The target is SirA, the sporulation inhibitor of replication protein from Bacillaceae.

Target sequence: MRIYLIYLIEDEFAEYFYGRESKIVELFRAEKQSNGDLLEAIRNQIKYITRPLPYLDLHKHLSHSVENREFFIKGKTYCKESSHKKDRAELSIEERFLQLKAWGGYDSESSFFEALRKFDGRFLAMDMKHNHYGWVKPIKERKYV

Starting minibinder sequence: SKETERKLSKVKGVKTFEEAVKVISANMSEEEKKSFLELAKKFYKYFGKNLKSFIKAHAILFM

Predicted starting complex, target first:
Amino acid sequence: MRIYLIYLIEDEFAEYFYGRESKIVELFRAEKQSNGDLLEAIRNQIKYITRPLPYLDLHKHLSHSVENREFFIKGKTYCKESSHKKDRAELSIEERFLQLKAWGGYDSESSFFEALRKFDGRFLAMDMKHNHYGWVKPIKERKYV
Amino acid sequence: SKETERKLSKVKGVKTFEEAVKVISANMSEEEKKSFLELAKKFYKYFGKNLKSFIKAHAILFM
């Protein structure tokens, strides 16, 4: 099982940390390992570099972007399940982050990542357990060579 | 983590905002130092000037 925490990064900081994403990831790791005044400072810094999710806009977008027989909503969770039920993904919307759980092949989460690429903003996805992270949408535009 | 501990050890004993900026930005280009200083001043003003916590959080993120 893969668990992604997906944050909407302020454009200024997404640009500053392009190519240096490990520094943002390390901040989130330090949040989990810190306490007291340091934890509060880290949380304030996370709030400063991230945006609260625009819940209503994001909900509308996801509802329109994942229209097929494999998609359904269960409570507050967006679910996608293959016809064979081997590949499965679940997306929930929290105040400042999305949680995306995926089971089976790596294509399980692809529809949700594709939908997020079409939404305005700079999403950073982090699988802390497997140390995988990256931008859902490339920060730099495709350049004509 | 070992990387976080390394960063925190490099800022141990730093007592002023100005010294903190100097230490954290030591390996930045001049343009990066300018951008970092603007961000750091804005953050420090906004979040109530707990200098020790500011130094540690900024070392983790920017070093």

All structures and binding outcomes here are computational predictions, and none has been measured.

## Variant 1: E32Q/F43I

In the starting binder, the first parent, E32 forms a salt bridge with target R20, and F43 rests against target N44, Q45 and Y48. What does E32Q/F43I do to this face of helix 3?

The modelled interface improves greatly, and the variant becomes the parent. Q32 only grazes target Y16 and R20, while I43 lies against target F13 and Y48. Binder F36 and L39 gain contacts with target Y16 and E12, respectively. The smaller isoleucine may let the helix settle against the target's aromatic residues, though neither mutation is tested alone.

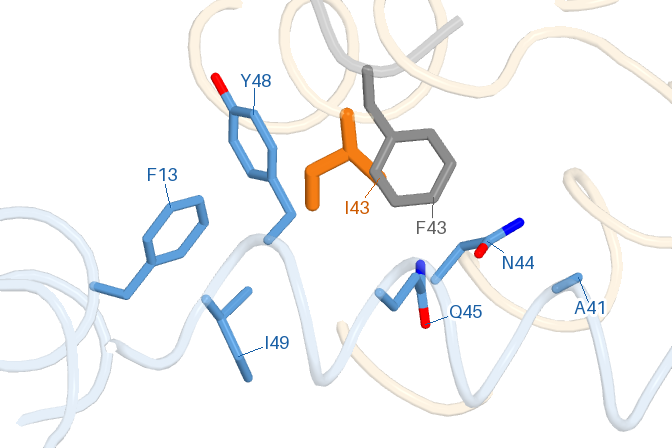
F43I near target F13, N44, Q45 and Y48, with the old side chain gray, the new one orange and target residues blue. Throughout, dashed lines are the polar contacts of just the one model drawn; the text goes by what most predictions agree on, which may be fewer bonds.

## Variant 2: I60V

Binder I60, in helix 4, touches target E26, L27 and A30. What happens when I60V trims it by one carbon?

The variant underperforms in silico, so the parent stays. V60 reaches only target L27. A few contacts appear elsewhere, including binder L8 with target L38, but binder S1 and T4 lose their hydrogen bonds to target E26. In this parent, the losses may outweigh the gains.

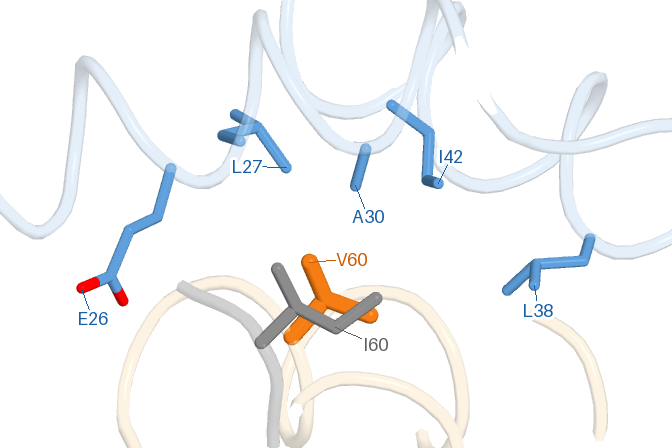
I60V beside target E26, L27 and A30.

## Variant 3: K42N

Binder K42, in helix 3, forms a salt bridge with target E12 and leans on target Y48. How does K42N fare?

It is far inferior by the score and is dropped. No reliable binding arrangement is predicted, so there are no new contacts to read. Asparagine is short and neutral, and probably cannot replace lysine's long reach to the acidic E12.

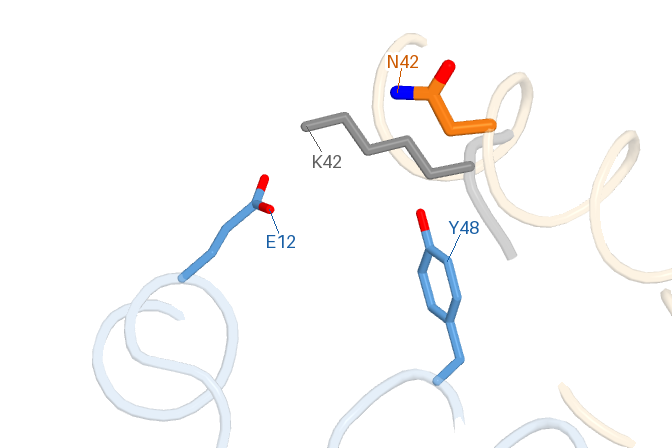
K42N with target E12 and Y48.

## Variant 4: F47M/I60V

Binder F47, in helix 3, lies against target N44 and Y48, while I60 meets target E26, L27 and A30. What follows from F47M/I60V?

The pair is expected to hurt badly and is not kept. The binder's position becomes uncertain. Since I60V alone costs less in the same parent, exchanging the flat ring of F47 for a flexible chain probably adds to the damage.

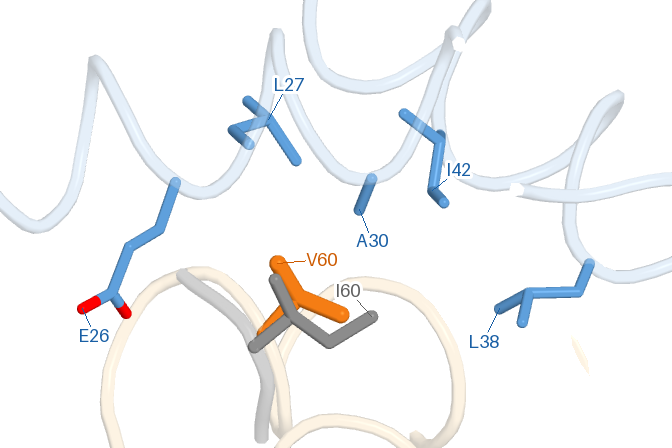
I60V among target E26, L27, A30, L38 and I42.

## Variant 5: F47H/K49R

Binder F47 touches target N44 and Y48, and K49, in the following loop, forms a salt bridge with target E40. What is the effect of F47H/K49R?

The modelled interface deteriorates sharply, and the parent stands. H47 hydrogen-bonds to target Q45, but R49 finds no lasting partner. Target E26 gains a salt bridge with binder K7 and loses its hydrogen bonds with binder S1 and T4. The new polar contacts may not repay the lost phenyl packing and E40 bridge, although the two mutations cannot be separated.

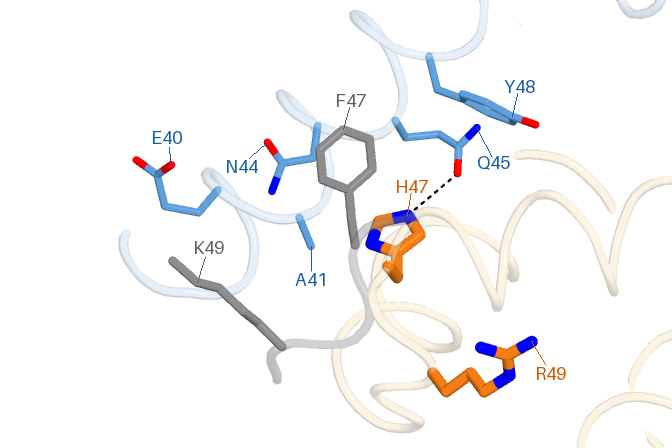
F47H/K49R near target E40, N44, Q45 and Y48.

## Variant 6: K42H

What if K42H puts a ring where the binder's lysine pairs with target E12 and touches target Y48?

This variant underperforms heavily in silico and is set aside, with no dependable model of the complex. Histidine is shorter than lysine and mostly uncharged at neutral pH, so, like asparagine, it likely gives up the salt bridge.

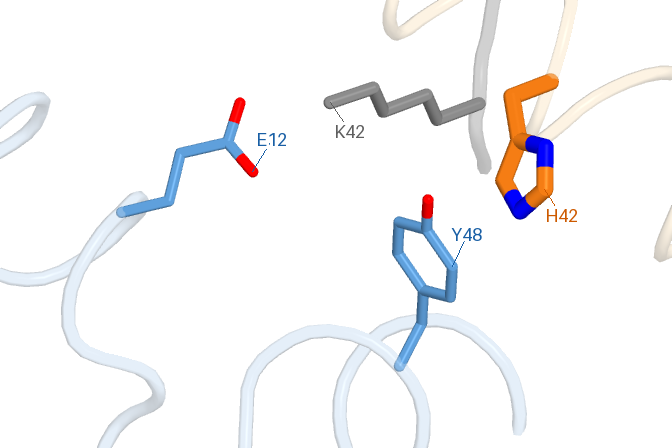
K42H beside target E12 and Y48.

## Variant 7: L39F

Binder L39, in helix 3, sits among target E12, F13 and Y16. How does the site respond to L39F?

The mutation is expected to hurt severely, so leucine stays. The binder can no longer be placed with confidence. Phenylalanine is also hydrophobic, but its larger, rigid ring may crowd a space that leucine already fills.

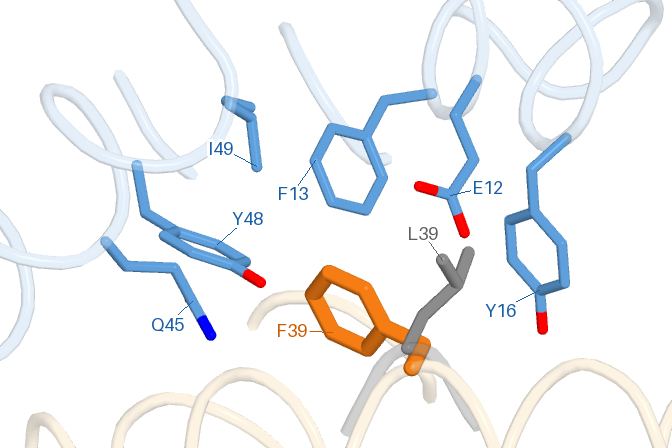
L39F among target E12, F13 and Y16.

## Variant 8: Y46M/H58Y

Binder Y46, in helix 3, rests on target Y48, and H58, in helix 4, hydrogen-bonds to target Q45. Where does Y46M/H58Y land?

It is far inferior to the parent by the score and is discarded. The predicted geometry is too uncertain to interpret. Losing the aromatic contact at 46, adding bulk at 58, or both could be responsible.

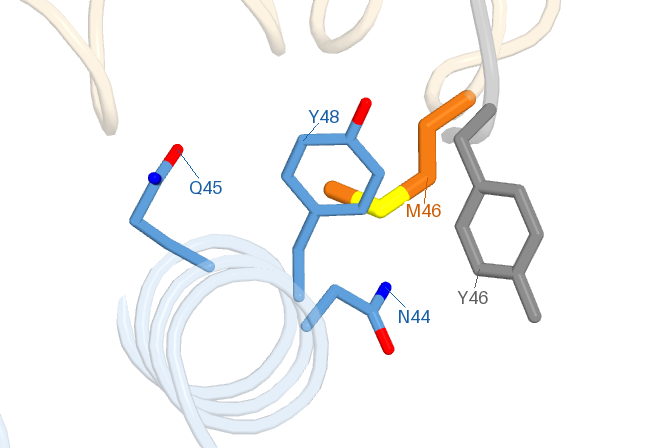
Y46M near target N44, Q45 and Y48.

## Variant 9: S25G/S29G

Binder S25, in helix 2, and S29, in the next loop, make no consistent contact with the target. What comes of S25G/S29G?

The variant outperforms the parent in silico and replaces it. The glycines have no regular target partners either. Binder Q32, however, now lies against target Y16 and hydrogen-bonds to it, and binder E3 meets target E26, while binder N50 leaves target D37. Glycine permits more backbone conformations, which may help the nearby start of helix 3 adjust to the target.

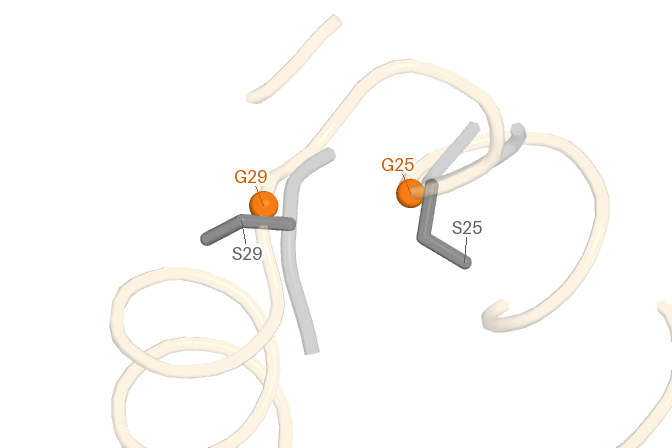
S25G/S29G, with no target residue close enough to be drawn.

## Variant 10: F36Y/I60F

In this parent, binder F36 in helix 3 touches target Y16, and I60 touches target L27, A30 and I42. What does enlarging both through F36Y/I60F do?

The modelled interface is about as good as before, and the parent is retained. Y36 stays on target Y16. F60 keeps target A30 and I42 but trades L27 for L38. Binder A57 gains target I42, while binder S1 and E3 lose contacts. Both sites seem to have room, with gains and losses perhaps cancelling.

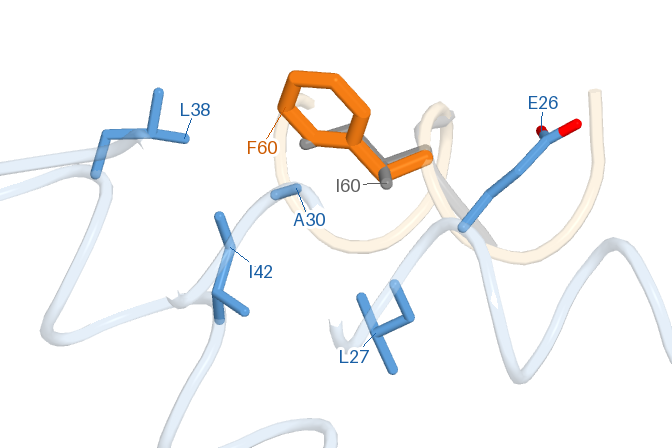
I60F among target L27, A30, L38 and I42.

## Variant 11: I60V

With the two glycines in place, binder I60 contacts target L27, A30 and I42. How does I60V compare in this setting?

It is superior by the score and becomes the parent. V60 touches only target L27, binder L8 gains target L38, and binder S1 and E3 lose contacts around target E26 and Q33. These shifts resemble those in variant 2, so the contacts do not explain the opposite outcome. The parents differ only by S25G/S29G, which suggests that valine's effect depends on the rest of the fold.

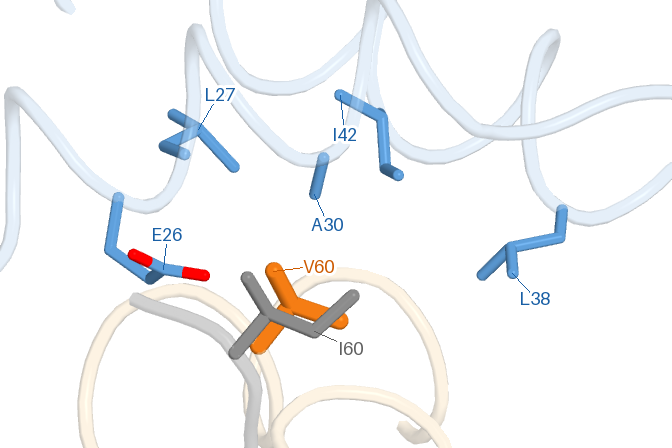
I60V near target L27, A30 and I42.

## Variant 12: K42N/L61T

Binder K42 pairs with target E12, and L61, in helix 4, nestles among target F17, L27, Q45 and I49. What results from K42N/L61T?

The pair underperforms by a wide margin in silico, yields no trustworthy complex and is dropped. K42N was very costly alone in an earlier parent and might suffice here. A small, polar threonine may also suit the largely hydrophobic pocket poorly.

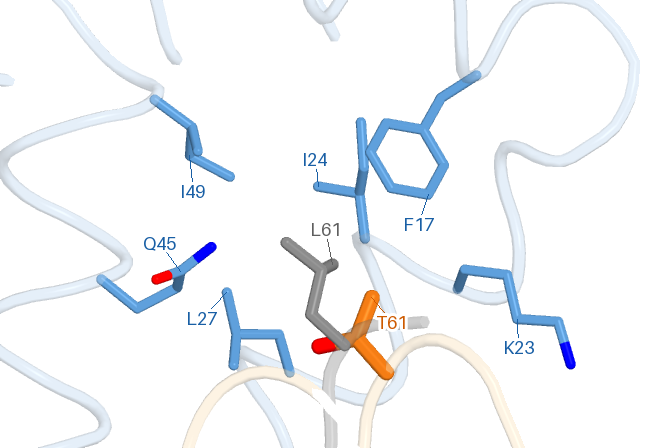
L61T, laid onto the parent's pose, near target F17, L27, Q45 and I49.

## Variant 13: S53Y/K56F

In binder helix 4, S53 just brushes target A41, and K56 lies against target L38. What happens when S53Y/K56F introduces two rings?

The modelled interface deteriorates, and neither is kept. Y53 hydrogen-bonds to target D37 and touches D37, E40 and A41, while F56 covers target D37, L38 and A41. Binder Y46, meanwhile, loses its hydrogen bond to target N44. The broader contact may not make up for that loss, or for removing a positive charge near the acidic D37.

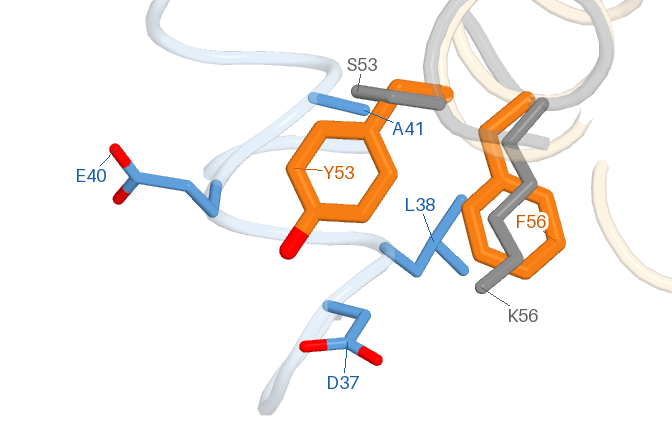
S53Y/K56F with target D37, L38, E40 and A41.

## Variant 14: S1N/K42W

S1, at the binder's N-terminus, only skims target Q33, while K42 holds its salt bridge to target E12. How does S1N/K42W perform?

It is expected to hurt greatly, and the parent remains. The prediction settles on no clear binding mode. K42W is the likelier cause, since tryptophan removes the charge and adds bulk, but it is not tested alone.

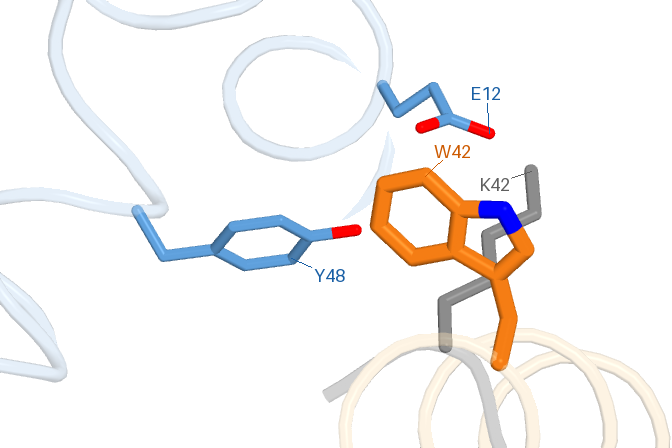
K42W, laid onto the parent's pose, beside target E12 and Y48.

## Variant 15: Q32Y/F47Q

Binder Q32 hydrogen-bonds to target Y16 and touches Y16 and R20, while F47 now lies along target A41, N44 and Q45. What does Q32Y/F47Q bring?

The variant is far inferior by the score and is set aside, its placement on the target unresolved. Loss of the phenyl ring would fit variants 4 and 5, though a bulky tyrosine at 32 could also contribute.

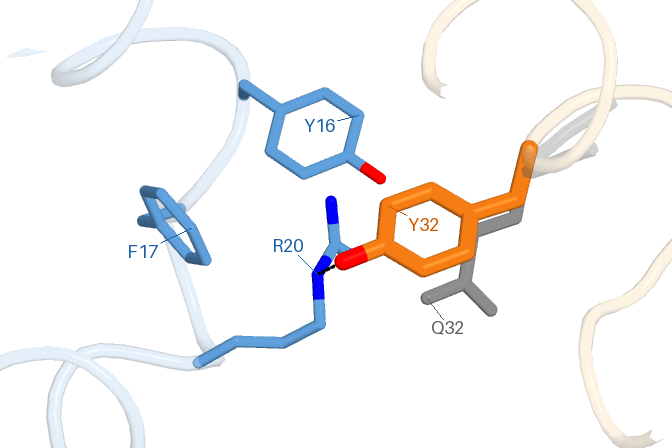
Q32Y near target Y16, F17 and R20.

## Variant 16: L61V

Binder L61 contacts target F17, L27, Q45 and I49. What is the effect of L61V, which shortens the side chain but keeps it hydrophobic?

The modelled interface deteriorates steeply, so leucine is retained. No convincing bound structure emerges. Valine branches close to the backbone and probably cannot reach as deeply into the pocket, suggesting that length and shape matter here.

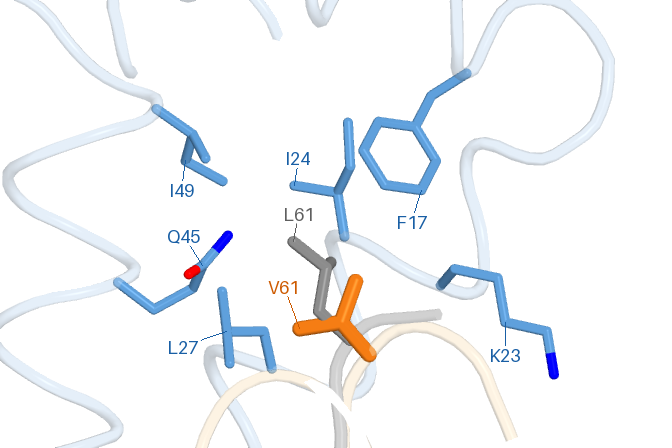
L61V among target F17, L27, Q45 and I49.

## Variant 17: K42R/F62M

Binder K42 bridges to target E12, and F62, at the end of helix 4, rests on target Y16 and F17. How does K42R/F62M turn out?

It underperforms drastically in silico and is not carried forward. Its contacts cannot be assigned reliably. Arginine preserves the charge, so the cause may be its different shape, the loss of the F62 ring, or both.

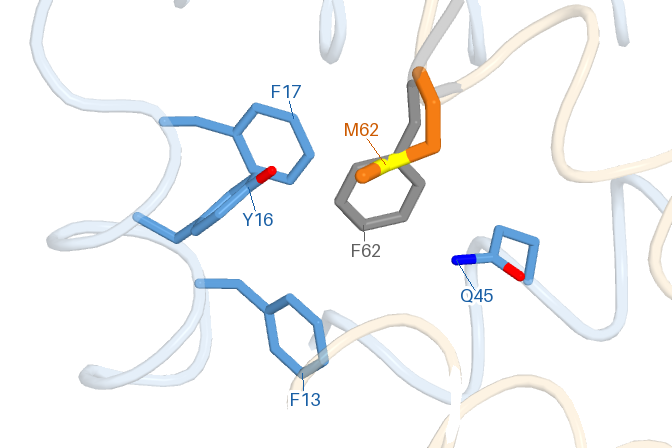
F62M beside target F13, Y16 and F17.

## Variant 18: Q32E/I43A

Binder Q32 touches target Y16 and R20, hydrogen-bonding to the former, and I43 meets target F13 and Y48. What does Q32E/I43A change?

The variant is roughly level by the score, and the parent stays. E32 keeps the interactions with target Y16 and forms a salt bridge with R20, while A43 touches only target Y48. Binder H58 gains a hydrogen bond to target Q45, but binder F36, Y46 and F47 lose some contact. The salt bridge may offset reduced packing, or both mutations may matter little.

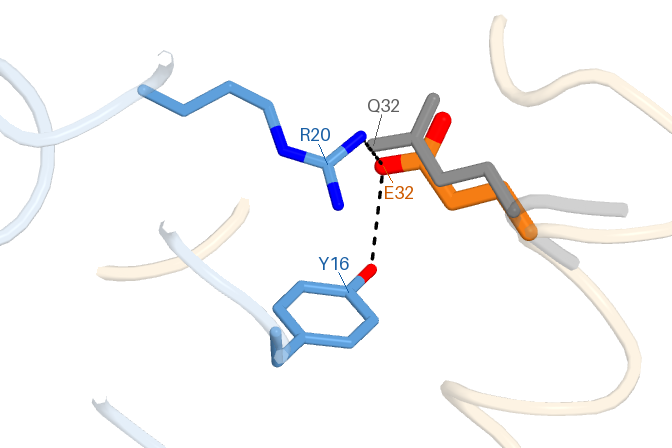
Q32E with target Y16 and R20.

## What the predictions favor

The best design overall is variant 11, which carries S25G/S29G/E32Q/F43I/I60V. It far outperforms the start in silico, and its interface is predicted with confidence.

Final sequence: SKETERKLSKVKGVKTFEEAVKVIGANMGEEQKKSFLELAKKIYKYFGKNLKSFIKAHAVLFM

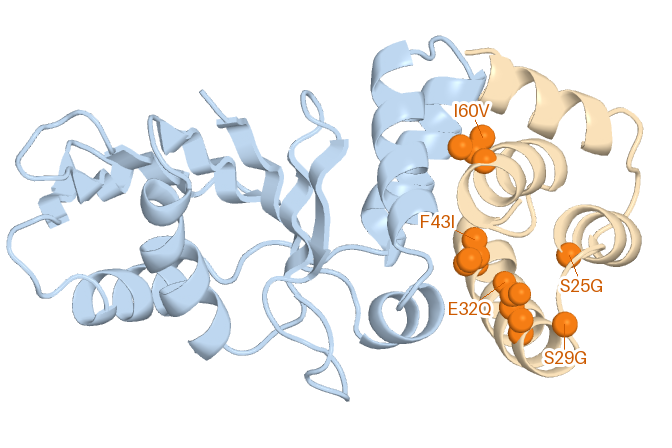
The final complex, with the target pale blue, the binder pale orange and side chains that differ from the start as orange spheres.

Against SirA, the predictions favor closely fitted hydrophobic side chains on binder helices 3 and 4, together with a salt bridge. Single mutations give the clearest evidence for three binder positions: lysine at 42 to reach target E12, leucine at 39 against target E12, F13 and Y16, and leucine at 61 in the pocket of target F17, L27, Q45 and I49. Paired mutations suggest, less firmly, keeping the rings of binder Y46 and F47 along the target helix bearing N44, Q45 and Y48, and that of F62 against target Y16 and F17.

Other binder positions allow more choice. Glutamine at 32 with isoleucine at 43 does about as well as glutamate with alanine. Glycines at 25 and 29 are favored as a pair, and valine at 60 comes out ahead only with them present. The predictions argue against a short or neutral residue at 42, a bulky ring at 39, a shorter side chain at 61, and adding rings at both 53 and 56, even though those rings touch more of the target.